# Designing a nanobody against Tse2

The target is a Tse2 ADP-ribosyltransferase toxin domain-containing protein from Microbulbifer.

Target sequence: MSGNELYITYEELLKLEGFSSSSTGMIQAQGIDTMYLDDIQVIIANAKGVQALDREAINKLPLTGWVCRFPASMHPPHGLKLVRTDDHHFTIAPTRNMSLRKFETLVKELTVSAITIFKKQGRAV

Starting nanobody, numbered sequentially along the chain: QVQLQESGGGLVQPGGSLRLSCAASGSISNVSRSGWYRQTPGNQRELVATISVFGIKKYADSLKGRFTISRENAENTVYLQMNSLKPEDTAIYYCKYETALQEDDNENYWGQGTQVTVSS

Predicted complex (target, then binder):
Amino acid sequence: MSGNELYITYEELLKLEGFSSSSTGMIQAQGIDTMYLDDIQVIIANAKGVQALDREAINKLPLTGWVCRFPASMHPPHGLKLVRTDDHHFTIAPTRNMSLRKFETLVKELTVSAITIFKKQGRAV
Amino acid sequence: QVQLQESGGGLVQPGGSLRLSCAASGSISNVSRSGWYRQTPGNQRELVATISVFGIKKYADSLKGRFTISRENAENTVYLQMNSLKPEDTAIYYCKYETALQEDDNENYWGQGTQVTVSS
Repeated sequence: MSGNELYITYEELLKLEGFSSSSTGMIQAQGIDTMYLDDIQVIIANAKGVQALDREAINKLPLTGWVCRFPASMHPPHGLKLVRTDDHHFTIAPTRNMSLRKFETLVKELTVSAITIFKKQGRAV
Repeated sequence: QVQLQESGGGLVQPGGSLRLSCAASGSISNVSRSGWYRQTPGNQRELVATISVFGIKKYADSLKGRFTISRENAENTVYLQMNSLKPEDTAIYYCKYETALQEDDNENYWGQGTQVTVSS
């Protein structure tokens, strides 16, 4: 557990949808490693995935957009794990290789556990 | 002033269907989650279904896939399609809109409720 509340931006969630839209590799370089097994895109379980931020990191983020806030007691559903990448950044990653669609579904189900969904205002607001 | 208005309730026979609608009067922004709750006399309101701004749906465990929540984004209208209705579904159904201007500042708007009665 992180010991802190975590934040996931909607922009991070949208990146998963972009991976599912094309047979080309153009989108694959967005911090998630995938491969094709037959015509199915598979996310590689290598501790990369959807970025999550603590309060300090989200407060410094200049973007305007929707954000999910999760309690410090949050634990990912079966199939996902939380990996700390530095003091203020985390990754929601698959525990094993799986289809990108399944990974997206699990991450979206995680948003159901959000305490709050709010619209963050950037510094230029 | 924003007011929520439910419609579509009424009396129906077991096995029947109803579609509830909830529309906001006036301008409402930053709706992060919308949903339906129901209440029987002497009990607390219970969750029926929610839909987030992301389109993610949640249902009470007891519904067995009989109900479907949906949203019309252009008019901030949320719907509840109720199929295979049972007498135990008899309740007042309330819509709720959640807004969040800041992570610690939540406001909830409730409708007046619409009666659903399932009886032979």

Every structure and every effect on binding described here is a computer prediction, not a measurement.

## Step 1: N30K

In predicted binding, the N30K mutant looks like a wash. This CDR1 replacement trades a neutral amide for a positive charge, but neither version settles into a reliable position on the target. The starting nanobody remains the template, the leading design on which each step builds.

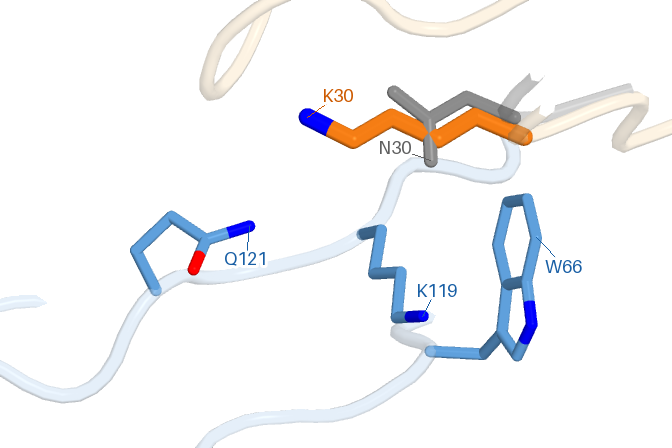
N30K near target Trp66, Lys119 and Gln121, with the old side chain gray, the new one orange and the target's residues blue. These views use one predicted model apiece and draw its polar contacts as dashes; a bond that most other predictions lack is treated as absent in the text.

## Step 2: S32M

Predicted affinity falls after S32M. Methionine puts a longer, hydrophobic side chain into CDR1, but the docking stays uncertain, so no contact explains the loss. The template keeps serine.

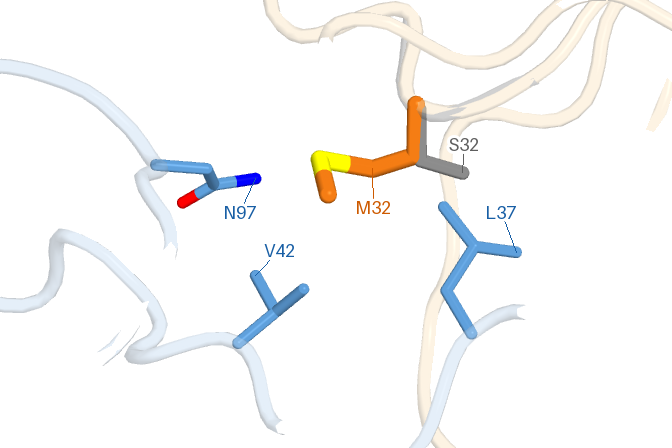
S32M near target Leu37, Val42 and Asn97, with the old binder laid onto the new pose.

## Step 3: S32A/Q102G

The S32A/Q102G variant is predicted to bind better. A definite pose emerges: Ala32 in CDR1 rests against the target's strand residues Trp66 and Ile117, while Gly102 in CDR3 makes a backbone hydrogen bond with the main chain of target Lys119. Small residues may let the loops approach closely, though neither replacement can be credited alone. Both enter the template.

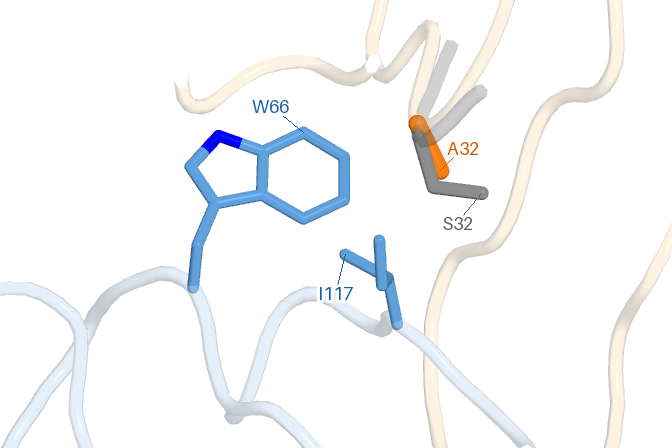
S32A beside target Trp66 and Ile117.

## Step 4: F54Q/I56E

Modelling F54Q/I56E suggests much poorer binding. In the template's CDR2, Phe54 nestles among target Tyr10, Leu13, Trp66, Cys68 and Ile117, and Ile56 lies against target Val112. With polar side chains at both positions, the pose becomes unreliable. Burying an amide or a carboxylate on this hydrophobic surface is probably costly, and the pair is dropped.

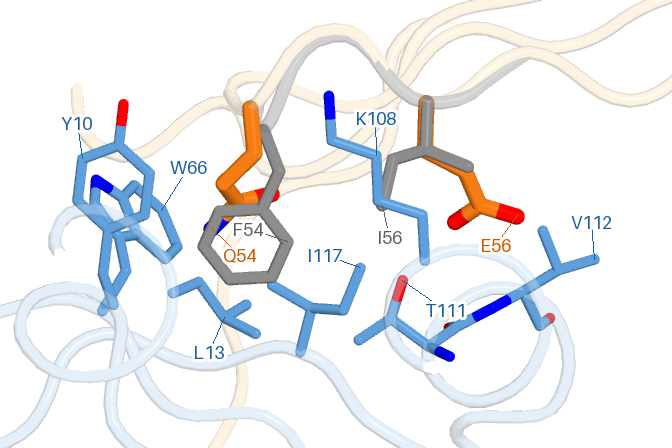
F54Q/I56E laid onto the earlier design's pose, near target Tyr10, Leu13, Trp66, Val112 and Ile117.

## Step 5: I56G

For the I56G variant, predicted binding strength grows greatly. Where isoleucine pressed on the target helix at Val112, glycine only grazes Lys108, Glu109 and Val112. The binder's Arg33 gains hydrogen bonds to the backbone of target Val112, Ala114 and Ile115, while its Ala100 and Gly102 lose theirs to target Lys119. Removing the side chain plausibly lets CDR2 settle against the helix, or permits a backbone shape that favors glycine. Gly56 joins the template.

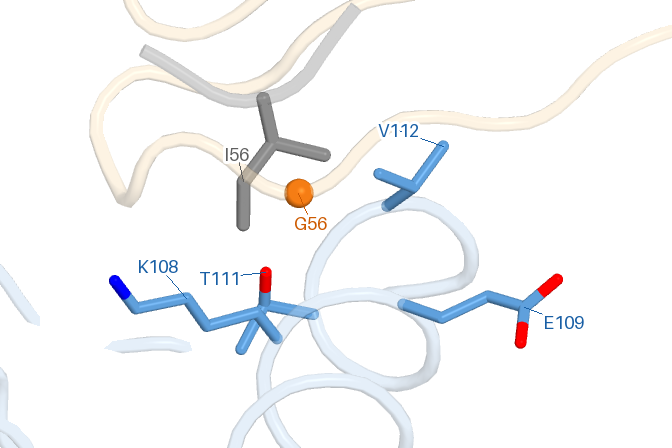
I56G beside target Lys108, Glu109, Thr111 and Val112.

## Step 6: K57I

With K57I, affinity will probably stay put. Lysine and isoleucine alike only brush target Glu109 and Val112, so this CDR2 position seems peripheral. A new contact between the binder's Ala100 and target Trp66 brings no evident benefit, and Lys57 stays.

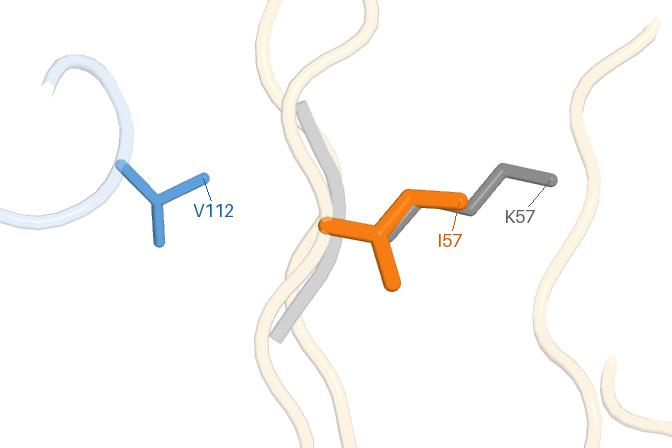
K57I near target Val112.

## Step 7: R33Y/A100W

In the prediction, the R33Y/A100W mutant looks like a step backward. Tyr33 in CDR1 gives up arginine's hydrogen bonds and bonds to the backbone of target Ile117 instead. Trp100 in CDR3 extends alanine's contact with target Phe118 to Thr116 and Ile117, and backbone bonds to target Lys119 return.

However, the binder's Thr50 and Ser52 leave target Val112, and its Asn30 loses a hydrogen bond to target Lys119. The added bulk may shift the whole nanobody. Neither replacement is kept.

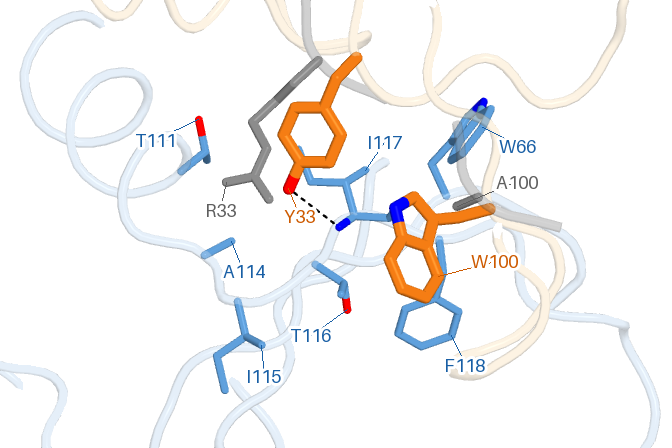
R33Y/A100W near target Trp66, Ala114, Ile115, Thr116, Ile117 and Phe118.

## Step 8: R33D

Expected affinity drops sharply after R33D. Arginine reaches the backbone of target Val112, Ala114 and Ile115 and leans on Ile117, whereas aspartate makes no lasting contact. The binder's Thr50 and Ser52 again part from target Val112. A short, negative side chain cannot donate hydrogen bonds to backbone carbonyls and may repel them. Arg33 stays.

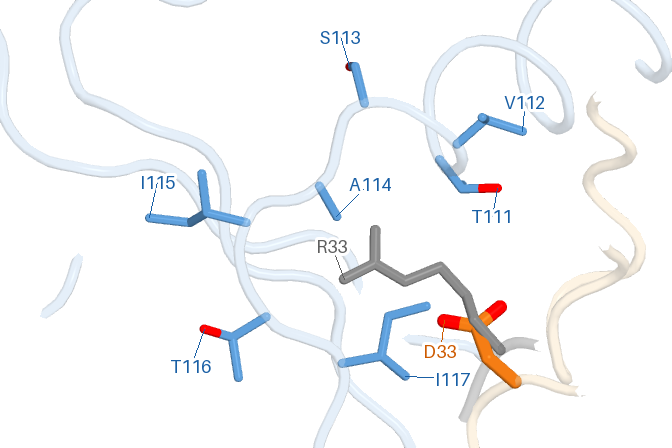
R33D near the target stretch from Thr111 to Ile117.

## Step 9: N106Y

The N106Y variant is predicted to bind about as well as the template. Asparagine at this CDR3 position skims target Thr116 and Ile117, and tyrosine sits more firmly on Thr116. Extra contact at what seems to be the rim adds little, so Asn106 remains.

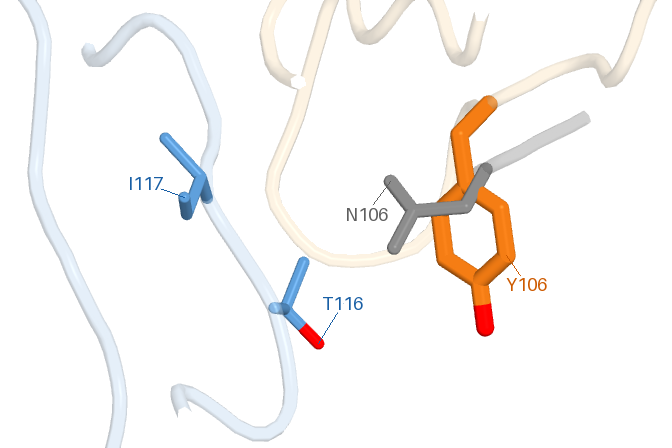
N106Y near target Thr116 and Ile117.

## Step 10: S52L/N106Q

Modelling S52L/N106Q points to far weaker binding. Leu52 in CDR2 touches target Val112 and Ile117 but cannot make serine's hydrogen bond to Thr111, while Gln106 only skims target Thr116. The binder's Gly102 regains its bond to target Lys119, but its Arg33 and Thr50 lose packing against the target. Since position 106 tolerated tyrosine, leucine is the likelier cause, though it is not tested alone. Both are dropped.

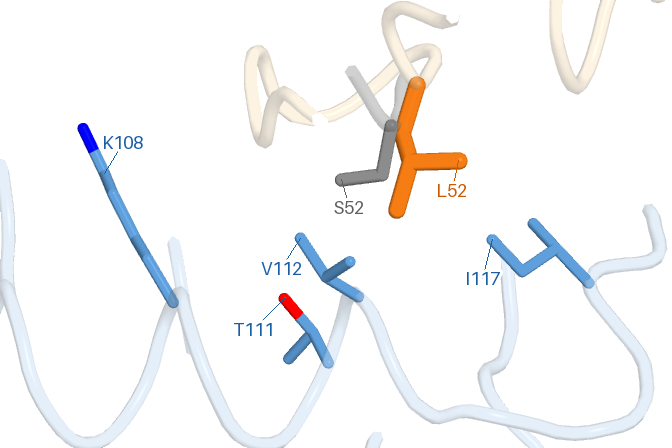
S52L near target Lys108, Thr111, Val112 and Ile117.

## Step 11: K58I

For the K58I variant, computed binding strength holds steady. Both side chains lie against target Val112. Lysine's hydrocarbon stem presumably supplies what this CDR2 contact needs, and the template keeps it.

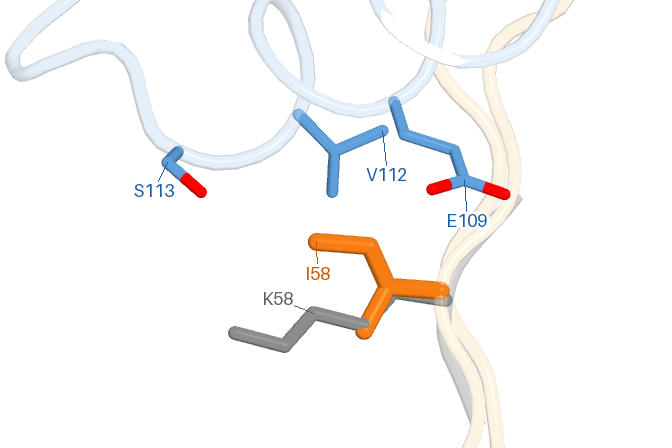
K58I near target Glu109, Val112 and Ser113.

## Step 12: A32Y/A100V

With A32Y/A100V, affinity is expected to decrease. Tyr32 keeps alanine's contact with target Ile117 but exchanges Trp66 for Thr116, and Val100 touches target Trp66 as well as Phe118. Despite some gains elsewhere, the binder's Val53 leaves target Trp66, and its Arg33 loses hold of target Ile115 and Ile117. Crowding against the strands is a plausible cause, from either replacement or both. The alanines stay.

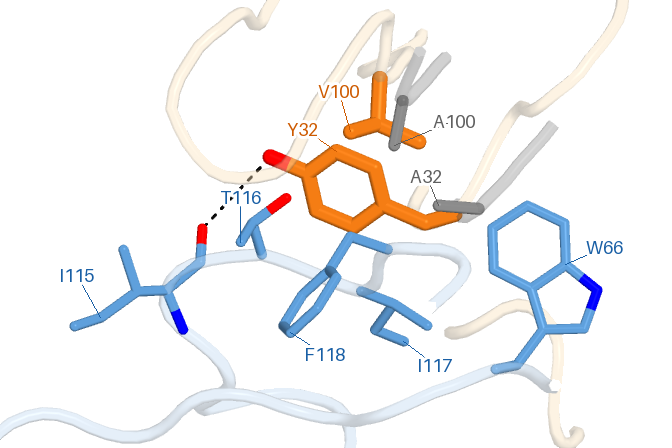
A32Y/A100V near target Trp66, Ile115, Thr116, Ile117 and Phe118.

## Step 13: A32S/N106Y

The A32S/N106Y mutant looks like a draw in predicted binding. Ser32 meets target Trp66 and Ile117 just as alanine does, Tyr106 grazes target Thr116, and the binder's Asn30 loses its bond to target Lys119. Since N106Y alone was neutral, position 32 appears to accept either small residue. This hints that Q102G mattered in step 3. The template is unchanged.

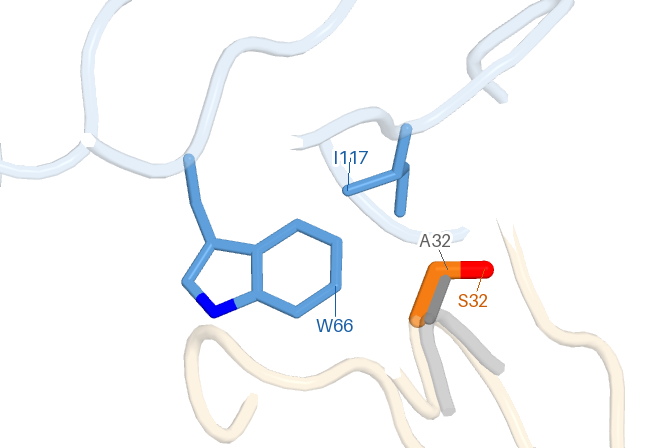
A32S beside target Trp66 and Ile117.

## Step 14: S52N

Predicted affinity improves after S52N. Asparagine preserves serine's hydrogen bond to target Thr111 and shifts its packing from Val112 to Ile117. Its longer polar side chain may bridge helix and strand more comfortably.

The binder's Gly102 recovers its backbone bond to target Lys119, while its Arg33 loses the bonds gained in step 5, so those are evidently dispensable in this pose. Asn52 enters the template.

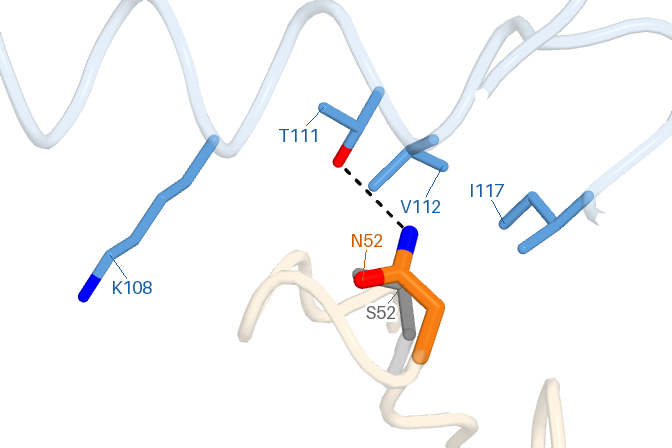
S52N near target Lys108, Thr111, Val112 and Ile117.

## Step 15: G56D

The G56D variant is predicted to bind far worse. Where glycine only skimmed the helix, aspartate hydrogen-bonds to target Thr111 and presses on Val112. Meanwhile, the binder's Asn52 loses its own bond to Thr111, its Phe54 leaves target Val67, and its Asn30 releases target Lys119. The binder's Glu103 also reaches target Tyr7, close to the like charge of Glu5. The new side chain appears to disturb a better arrangement, so Gly56 stays.

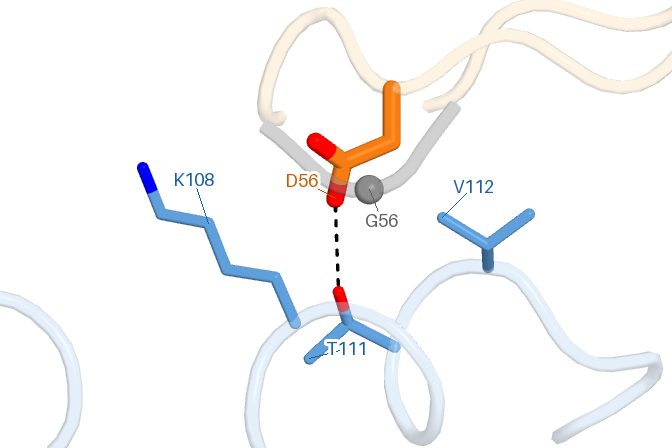
G56D beside target Lys108, Thr111 and Val112.

## Step 16: F54L

Modelling F54L suggests poorer binding. Leucine keeps phenylalanine's contacts with target Tyr10, Leu13, Cys68, Thr111 and Ile117, but misses Thr9, Trp66 and Val67. Hydrophobicity alone seems insufficient, and the broad aromatic ring probably fills this pocket better. Phe54 is retained.

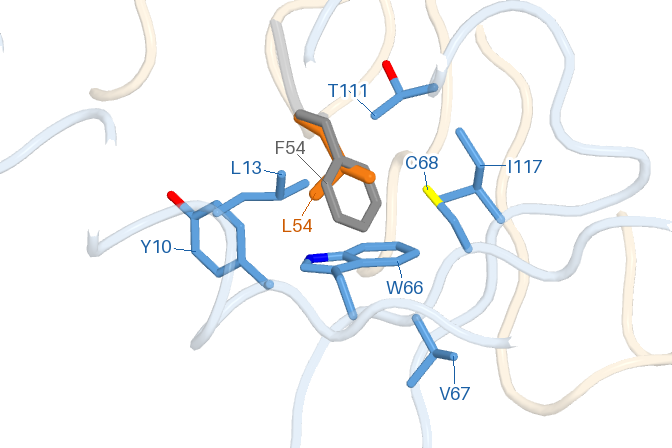
F54L among target Tyr10, Leu13, Trp66, Val67, Cys68, Thr111 and Ile117.

## Step 17: G56A

For the G56A variant, predicted binding strength shrinks. The added methyl group meets target Lys108, which glycine only grazed. The binder's Phe54 again loses target Val67, and its Glu103 bonds to target Tyr7. With isoleucine, aspartate and alanine all trailing glycine, even a minimal side chain seems to hinder the fit of CDR2. The template keeps glycine.

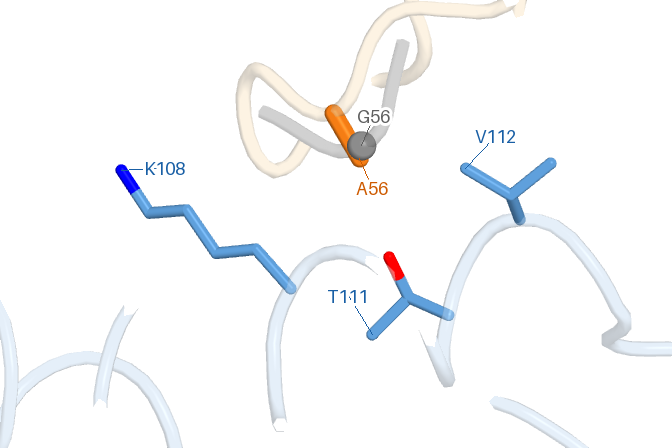
G56A beside target Lys108, Thr111 and Val112.

## Step 18: A100S

With A100S, affinity is expected to increase. Alanine lay against target Phe118 and made a backbone bond with Lys119, whereas serine merely brushes Ile117. Instead, the binder's Leu101 now rests on target Ile117 and pairs with its backbone.

The binder's Gly102 loses its bond to target Lys119, and its Glu103 loses salt bridges to target Arg55 and Arg69. The benefit may therefore come from CDR3 realigning along the target strand, rather than from a contact made by serine itself. Ser100 is carried forward.

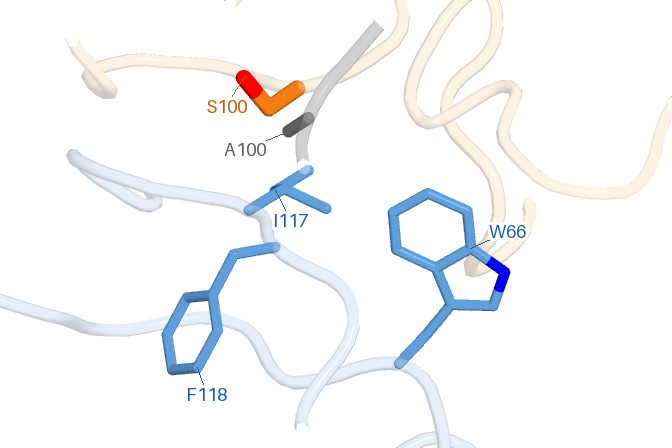
A100S near target Trp66, Ile117 and Phe118.

## The resulting design

The best design carries S32A/S52N/I56G/A100S/Q102G. It has a confidently modelled interface and is predicted to bind far better than the starting nanobody.

Final sequence: QVQLQESGGGLVQPGGSLRLSCAASGSISNVARSGWYRQTPGNQRELVATINVFGGKKYADSLKGRFTISRENAENTVYLQMNSLKPEDTAIYYCKYETSLGEDDNENYWGQGTQVTVSS

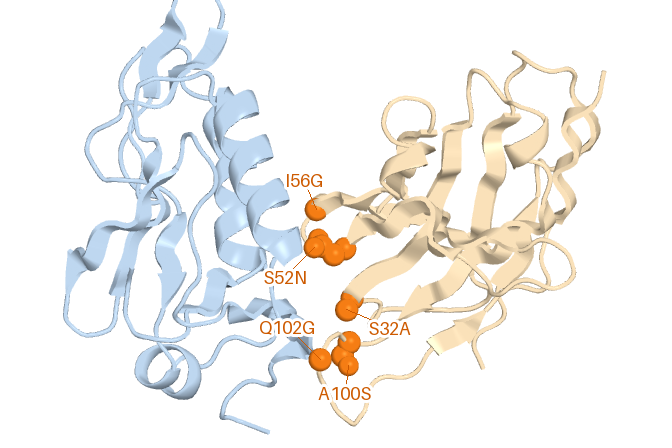
The final complex, with the target pale blue, the binder pale orange and the side chains that differ from the start as orange spheres.

## What the predictions favor

The predictions favor a binder that covers the hydrophobic surface where the target's helices meet its strands. In CDR2, that means an aromatic Phe54 in the pocket around target Tyr10, Leu13, Trp66, Cys68 and Ile117. It also means a compact hydrogen-bonding residue at 52, preferably asparagine, facing target Thr111, and glycine at 56 beside the helix.

In CDR1, they favor alanine or serine at 32 against target Trp66 and Ile117. The binder's Asn30 and Val53 also cover Trp66, and Asn30 bonds to target Lys119. In CDR3, the preferred arrangement has serine at 100 and glycine at 102, with Leu101 pairing with the backbone of target Ile117 and Glu103 resting on target Phe118. Binder positions 57, 58 and 106 accept the single replacements tried without benefit.

The predictions argue against aspartate at 33, a smaller or polar residue at 54, and a side chain at 56. Bulk at 32 or 100 and leucine at 52 also look unfavorable, although most of that evidence comes from paired replacements. Judge each new contact by what it displaces, because here added contact often accompanies weaker predicted binding.